# Nanobody mutations against RNA polymerase sigma factor sigV

Target, sigV from Sphingobacteriaceae (possibly a single domain): MPIENNNALDFKTFFLLYKDKVYKYAYLHLKEEPAAADLVQETFSRIWKKWAELDGNKNPQSYLYTIARNLVFDELRKQKVRFQFQATDIDQTKLVDNSNEEAIRFKDLERVYREAISKLPKARLEIFLLSKEEFLDNQEIADRLGISVNTVRDQLVKGNKFVRQYIIDHFEISIALLIFLNIF

Starting nanobody, numbered sequentially along the chain: QVQLQESGGGLVAAGGSLRLSCAASGNTFLLGAMGWYRQAPGKERELVASISRAGITYYADSVKGRFTISRDNAKNTVYLAMASLKPEDTAVYYCAASLSATLGWGGGFRNAVVYWGQGTQVTVSS

Predicted complex (target, then binder):
Amino acid sequence: MPIENNNALDFKTFFLLYKDKVYKYAYLHLKEEPAAADLVQETFSRIWKKWAELDGNKNPQSYLYTIARNLVFDELRKQKVRFQFQATDIDQTKLVDNSNEEAIRFKDLERVYREAISKLPKARLEIFLLSKEEFLDNQEIADRLGISVNTVRDQLVKGNKFVRQYIIDHFEISIALLIFLNIF
Amino acid sequence: QVQLQESGGGLVAAGGSLRLSCAASGNTFLLGAMGWYRQAPGKERELVASISRAGITYYADSVKGRFTISRDNAKNTVYLAMASLKPEDTAVYYCAASLSATLGWGGGFRNAVVYWGQGTQVTVSS
Repeated sequence: MPIENNNALDFKTFFLLYKDKVYKYAYLHLKEEPAAADLVQETFSRIWKKWAELDGNKNPQSYLYTIARNLVFDELRKQKVRFQFQATDIDQTKLVDNSNEEAIRFKDLERVYREAISKLPKARLEIFLLSKEEFLDNQEIADRLGISVNTVRDQLVKGNKFVRQYIIDHFEISIALLIFLNIF
Repeated sequence: QVQLQESGGGLVAAGGSLRLSCAASGNTFLLGAMGWYRQAPGKERELVASISRAGITYYADSVKGRFTISRDNAKNTVYLAMASLKPEDTAVYYCAASLSATLGWGGGFRNAVVYWGQGTQVTVSS
């Protein structure tokens, strides 16, 4: 009998492997247990709908975390709007909640982010992208690149510091800080 | 900037095979996922397959099991091996690339497709 790939069995294993990791990621950025729990549920619901298209991957964690990152971002925008509605002394930052104005500023943030990472040394950029865009942990990056985990950690500290400062220097701090600190 | 150049399209009989190539040039170290879209006459462009820098693949249901995407990071080239071709696979195939680990997927302010190739015609005759 030929060996068949069974995605339904693989999904249960994948869920168990990643459910706590996605929760930790969501809580790190959202700071609220009910929001993090809801995000985990929605994230796995969405990747399940596309699970067949991801067949053949041992570990499609980049798709999982891409969904989670986008949901965190959407929730932070909702919380910011809700906070501004309830707060009495929030002044100029409330003007940035216009949906068209937000879309324009996020497009500019993406441009500034691309500029920032293009200025990283090539070795640091590779490590940075594997962490931030492929969502590999430090040991996975170290194994992939044949370097020590301490080197990976050091490069990420330097990359994060540079990218954060570059965004702060080129973008209004309140919006960039929210996006950078909670999403990157 | 990044330029994407497709090759390998053409005319093939149903049941046949083709292999598309897409070579990236320019500031390719910024690229994340690469892959292929297709557009048949009168239809919207649709994602066919993609592969991330780390090698994570995606296949549309309509091509799964028949198409295989692969990537040579050293050459900045992505390949689409198409087997068991059907007349409904007839389309212009576009190479595409993003800066994230997904291609055209996930939404949000990270528009996943930032570079497009010019397209290569694939025609499958019955």

All structures and binding effects here come from computation, not experiment.

1. The binder takes aspartate in place of Ala54 (CDR2) and valine in place of Thr102 (CDR3). Ala54 packs against target Glu134 and hydrogen-bonds to it through the backbone, while Thr102 touches target Tyr63 and Thr66. In short, predicted binding is much worse. No reliable pose emerges, perhaps because aspartate repels Glu134, though the valine may also contribute.

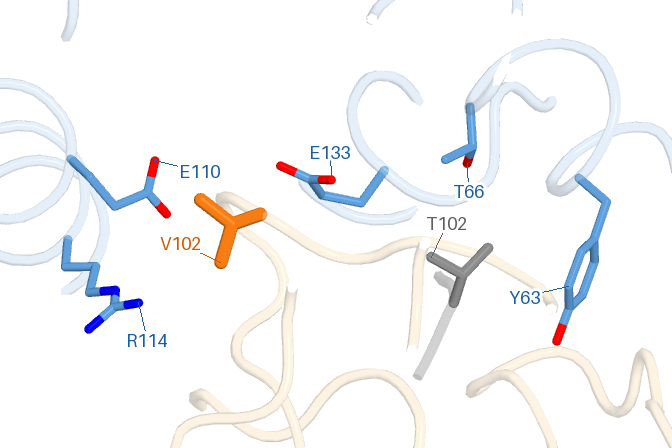
Valine (orange) in place of Thr102 (gray), overlaid on the parent pose near target Tyr63 and Thr66 (blue). Throughout, dashed lines are the polar contacts of just the one model drawn; a bond that most other predictions lack is treated as absent in the text.

2. This mutant has tyrosine in place of Phe29 (CDR1) and leucine in place of Arg110 (CDR3). Phe29 touches target Leu125. Arg110 forms salt bridges with target Glu110 and Glu133 and touches Phe184, but lies near the target's positive Arg69. The predicted affinity class is improved, and this becomes the parent sequence. Tyr29 keeps the Leu125 contact, Leu110 rests against target Glu110 and Tyr113, and binder Phe109 gains target Leu109. Less repulsion and new nonpolar packing may outweigh the lost salt bridges, but neither mutation is tested alone.

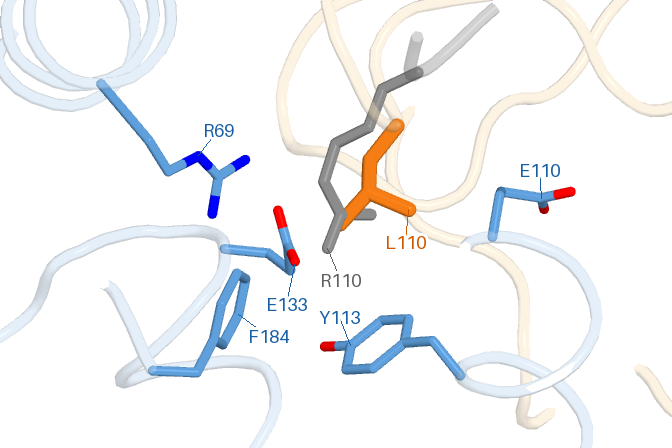
Leucine in place of Arg110, with target Arg69, Glu110, Tyr113 and Glu133.

3. Leucine goes in place of Asn111, a CDR3 residue that only grazes target Thr66 and Asn70. With this mutation, modelled binding suffers badly. The binder has no dependable placement, which such slight original contacts do not explain.

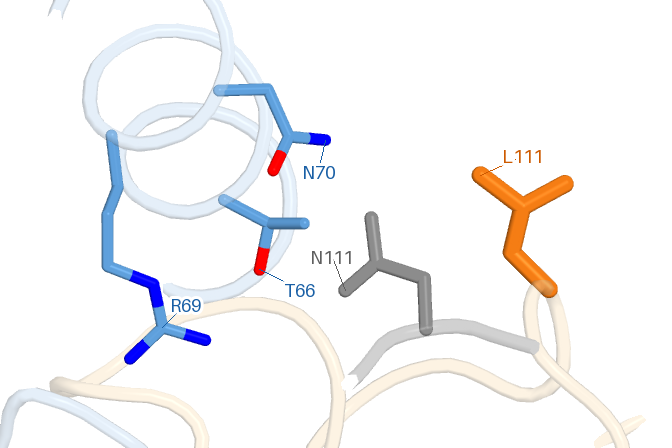
Leucine in place of Asn111, overlaid near target Thr66 and Asn70.

4. CDR2 receives histidine in place of Ser50 and lysine in place of Tyr58. Ser50 hydrogen-bonds to target Tyr63, and Tyr58 lies against target Glu53, Leu54 and Tyr63. Judged against the parent sequence, the mutant's predicted hold is far looser. Its pose is uncertain; histidine may crowd Tyr63, and lysine may be a poor substitute for a flat ring.

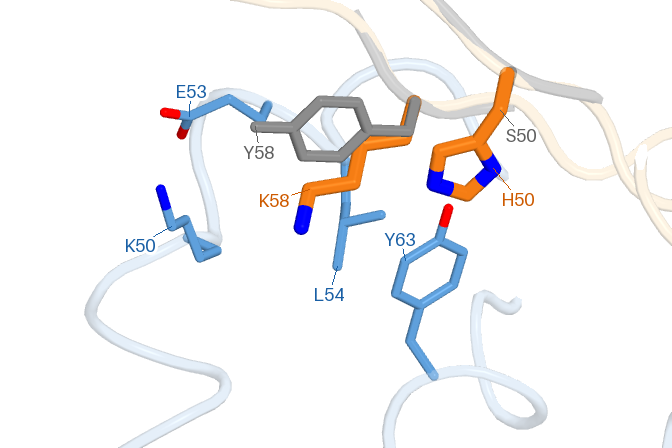
Histidine and lysine in place of Ser50 and Tyr58, overlaid near target Glu53, Leu54 and Tyr63.

5. The sole mutation is glutamate in place of Tyr58, the ring against target Glu53, Leu54 and Tyr63. This form is predicted to perform far worse than the parent sequence. No clear binding mode remains, plausibly because aromatic packing is lost and a negative charge arrives beside Glu53.

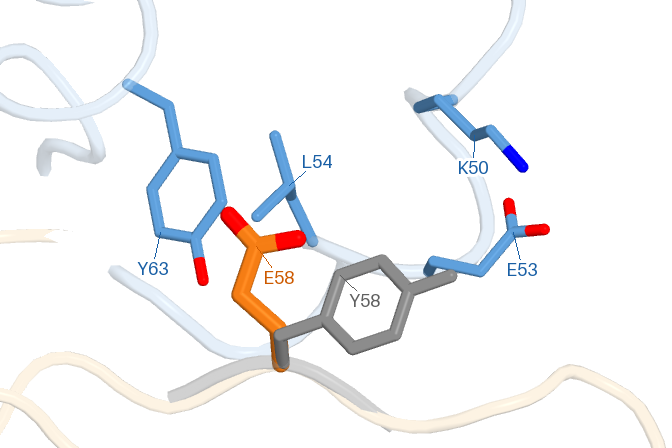
Glutamate in place of Tyr58, overlaid near target Glu53, Leu54 and Tyr63.

6. CDR3 takes arginine in place of both Leu99, which contacts target Arg114, and Gly108, which brushes target Asn70. The prediction, put briefly, is much worse. New contacts cannot be assigned, but Arg99 could repel Arg114, and the loop may need glycine's flexibility at 108.

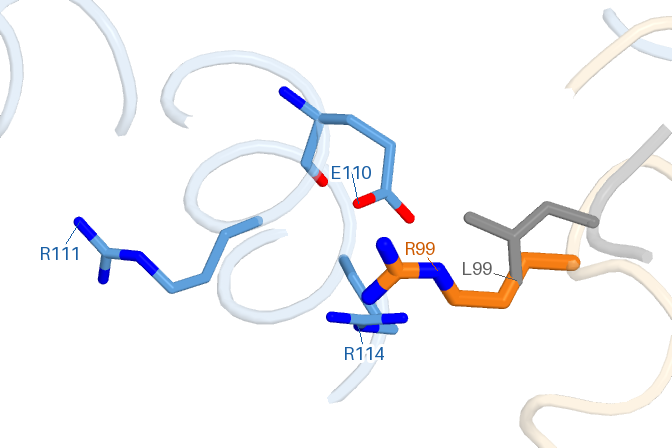
Arginine in place of Leu99, overlaid near target Glu110, Arg111 and Arg114.

7. The binder has asparagine in place of Thr57 and phenylalanine in place of Tyr58. Thr57 hydrogen-bonds to target Asn57 through both backbone and side chain, while Tyr58 meets target Glu53, Leu54 and Tyr63. The expected affinity class is severely compromised. The complex is poorly defined despite the mild chemistry, so threonine's bonding geometry, tyrosine's hydroxyl or both may matter.

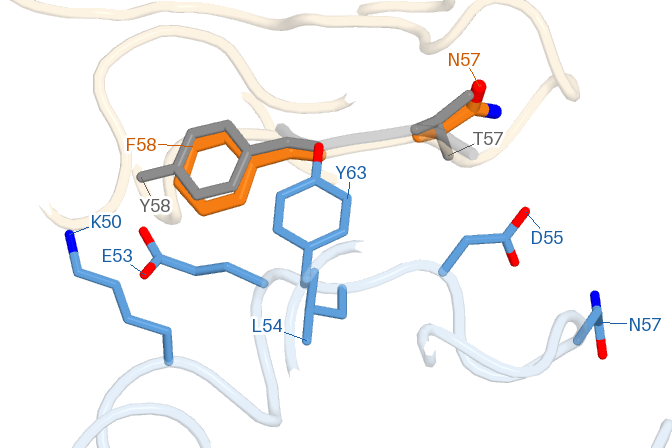
Asparagine and phenylalanine in place of Thr57 and Tyr58, with target Glu53, Asn57 and Tyr63.

8. CDR3 carries threonine in place of Leu110 and methionine in place of Val114. Leu110 packs against target Glu110 and Tyr113, whereas Val114 scarcely reaches target Glu110 and Arg114. As for computed binding, it suffers greatly. No convincing pose results; threonine may offer too little nonpolar surface, or methionine may be too long.

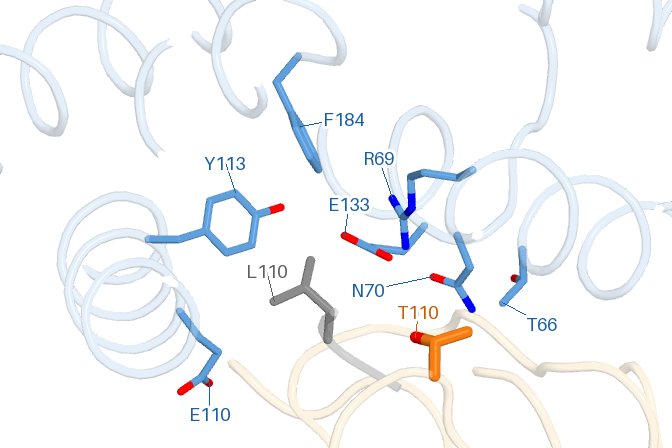
Threonine in place of Leu110, overlaid near target Glu110 and Tyr113.

9. Phenylalanine stands in place of Trp105, the CDR3 residue nestled against target Lys50, Tyr63 and Ile67. Compared with the parent sequence, the modelled grip is far looser. The new contacts are unreliable, but the smaller ring probably cannot cover the surface that tryptophan spans.

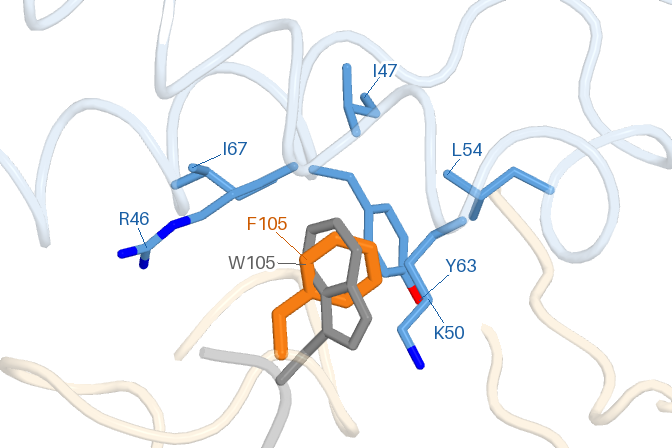
Phenylalanine in place of Trp105, with target Lys50, Tyr63 and Ile67.

10. Phenylalanine in place of Trp105 is paired with histidine in place of Leu110. The tryptophan touches target Lys50, Tyr63 and Ile67, and the leucine target Glu110 and Tyr113. Against the target, this form is expected to do far worse than the parent sequence. It finds no secure pose. Since Phe105 alone causes a large loss, histidine's effect is unknown.

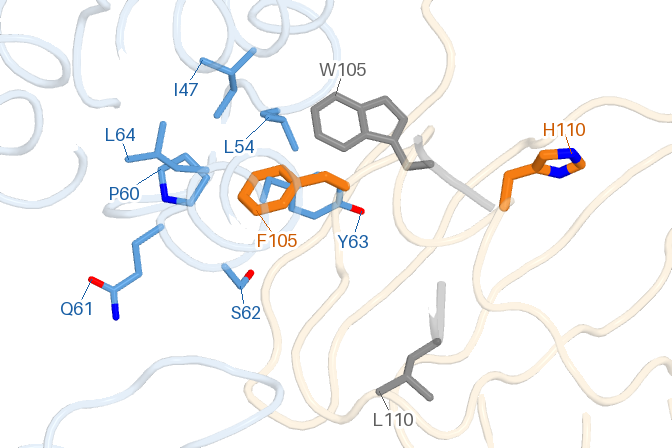
The mutant with phenylalanine and histidine in place of Trp105 and Leu110, overlaid with target Ile47, Leu54 and Tyr63.

11. CDR3 gets proline in place of Ala101 and aspartate in place of Phe109. Ala101 touches target Glu134, and Phe109 sits among target Phe73, Phe106, Leu109, Glu110 and Phe180. Summed up, predicted binding is much worse. The placement is unresolved. A charge in this largely hydrophobic pocket is probably costly, and proline may also distort the loop.

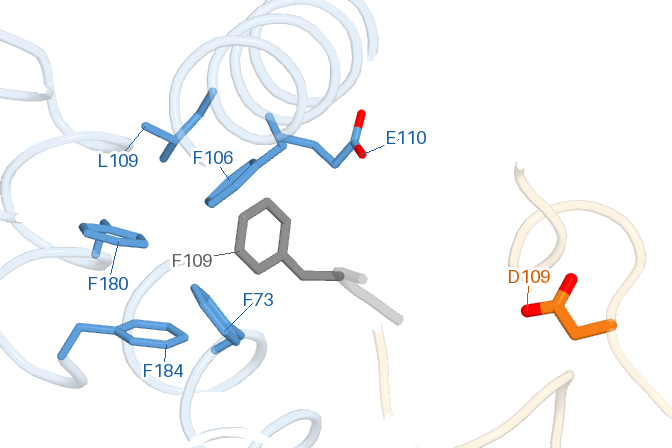
Aspartate in place of Phe109, overlaid near target Phe73, Phe106, Leu109 and Phe180.

12. The mutations are histidine in place of Tyr29, which contacts target Leu125, and asparagine in place of Leu110, which contacts target Glu110 and Tyr113. The computed affinity class is heavily compromised. No trustworthy complex forms, possibly because more polar side chains weaken packing at one or both sites.

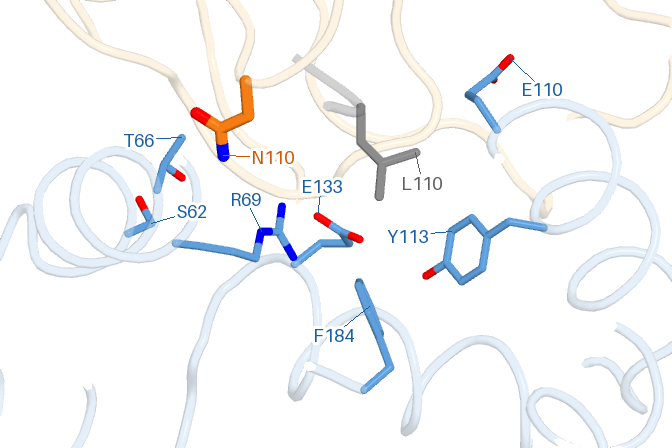
Asparagine in place of Leu110, overlaid near target Glu110 and Tyr113.

13. Tyrosine in place of Trp105 changes the ring facing target Lys50, Tyr63 and Ile67. Here predicted binding suffers sharply, and the pose is doubtful. Together with mutant 9, this suggests that the site needs tryptophan's size and shape, beyond mere aromaticity.

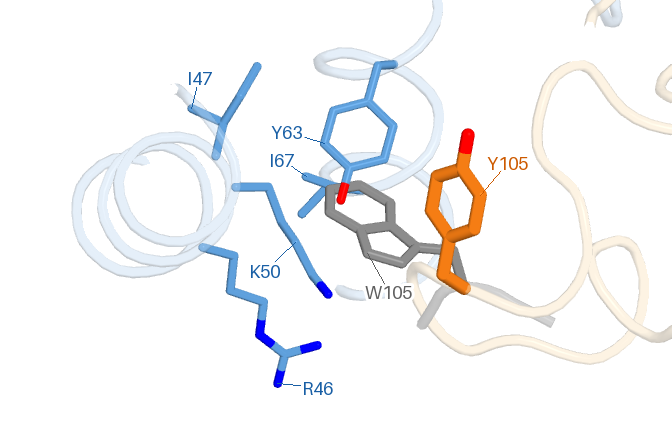
Tyrosine in place of Trp105, with target Lys50, Tyr63 and Ile67.

14. Glycine in place of Ser50 accompanies tyrosine in place of Trp105. The serine hydrogen-bonds to target Tyr63, which the tryptophan touches along with target Lys50 and Ile67. Relative to the parent sequence, the expected hold is far looser. No definite pose appears. Glycine removes a bonding hydroxyl, but Tyr105 could account for the loss by itself.

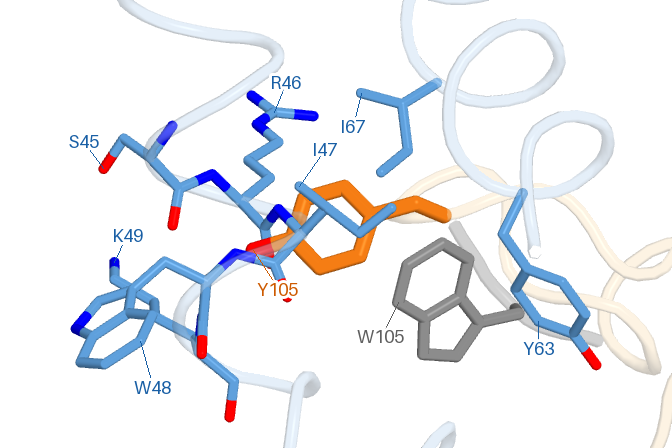
Tyrosine in place of Trp105, overlaid near target Ile47, Tyr63 and Ile67.

15. CDR2 has asparagine in place of Ser50, the hydrogen-bond partner of target Tyr63, and glutamate in place of Tyr58, which meets target Glu53, Leu54 and Tyr63. This form performs far worse than the parent sequence in the prediction. Its contacts are uncertain, and the glutamate, already damaging in mutant 5, obscures any effect of the asparagine.

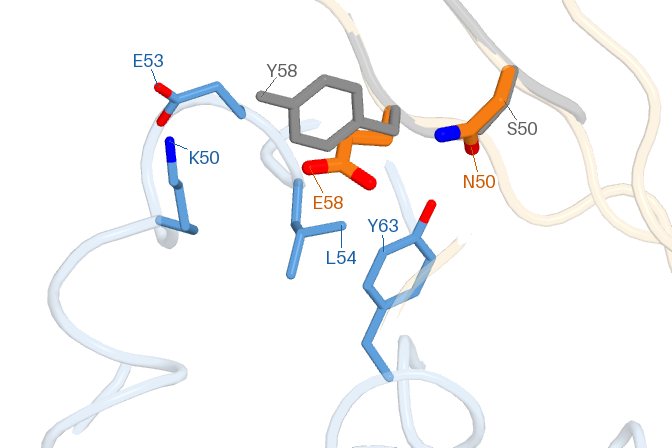
Asparagine and glutamate in place of Ser50 and Tyr58, overlaid near target Glu53, Leu54 and Tyr63.

16. Valine goes in place of Ile56, a CDR2 residue resting on target Pro60 and Tyr63. In a word, predicted binding is better, and the mutation is kept. Valine touches the same residues, so the contacts do not explain the gain; the shorter side chain may simply fit more easily.

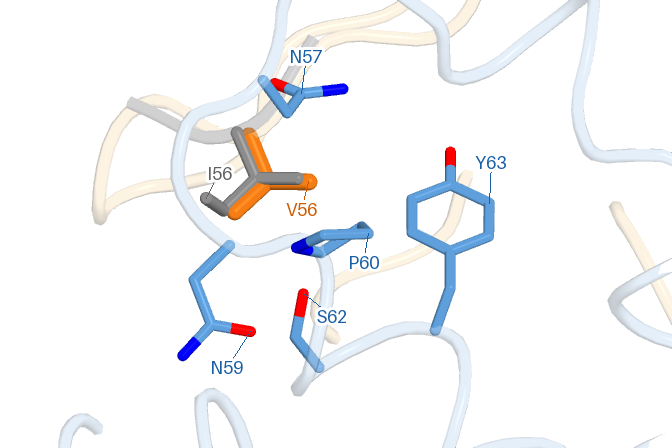
Valine in place of Ile56, with target Pro60 and Tyr63.

The best design is mutant 16, carrying Tyr29, Val56 and Leu110. It is predicted to bind far better than the starting nanobody, with a confidently modelled interface.

Final sequence: QVQLQESGGGLVAAGGSLRLSCAASGNTYLLGAMGWYRQAPGKERELVASISRAGVTYYADSVKGRFTISRDNAKNTVYLAMASLKPEDTAVYYCAASLSATLGWGGGFLNAVVYWGQGTQVTVSS

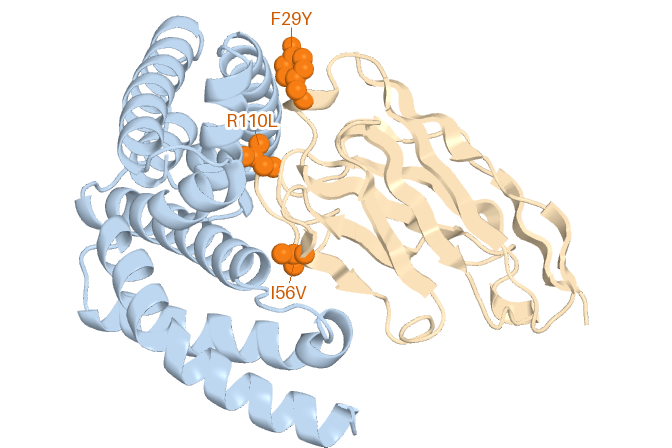
The final complex, with the target pale blue, the binder pale orange and the mutated side chains as orange spheres.

The predictions favor a binder that surrounds target Tyr63 with tryptophan at 105, tyrosine at 58 and a compact valine at 56, each supported by a single mutation. Binder Ser50 and Thr102 also contact that ring, while binder residues 52 to 54 hydrogen-bond to target Glu134 and Thr57 to target Asn57. On the weaker evidence of paired mutations, the predictions favor Phe109 in the target's phenylalanine-rich pocket, nonpolar Leu110 against target Tyr113, and Tyr29 against target Leu125.

They disfavor smaller rings at binder position 105, glutamate at 58, and leucine at 111 despite that position's light contact. The paired mutants also caution against charge at 109, polar residues at 110, and like charges beside target Glu134 or Arg114.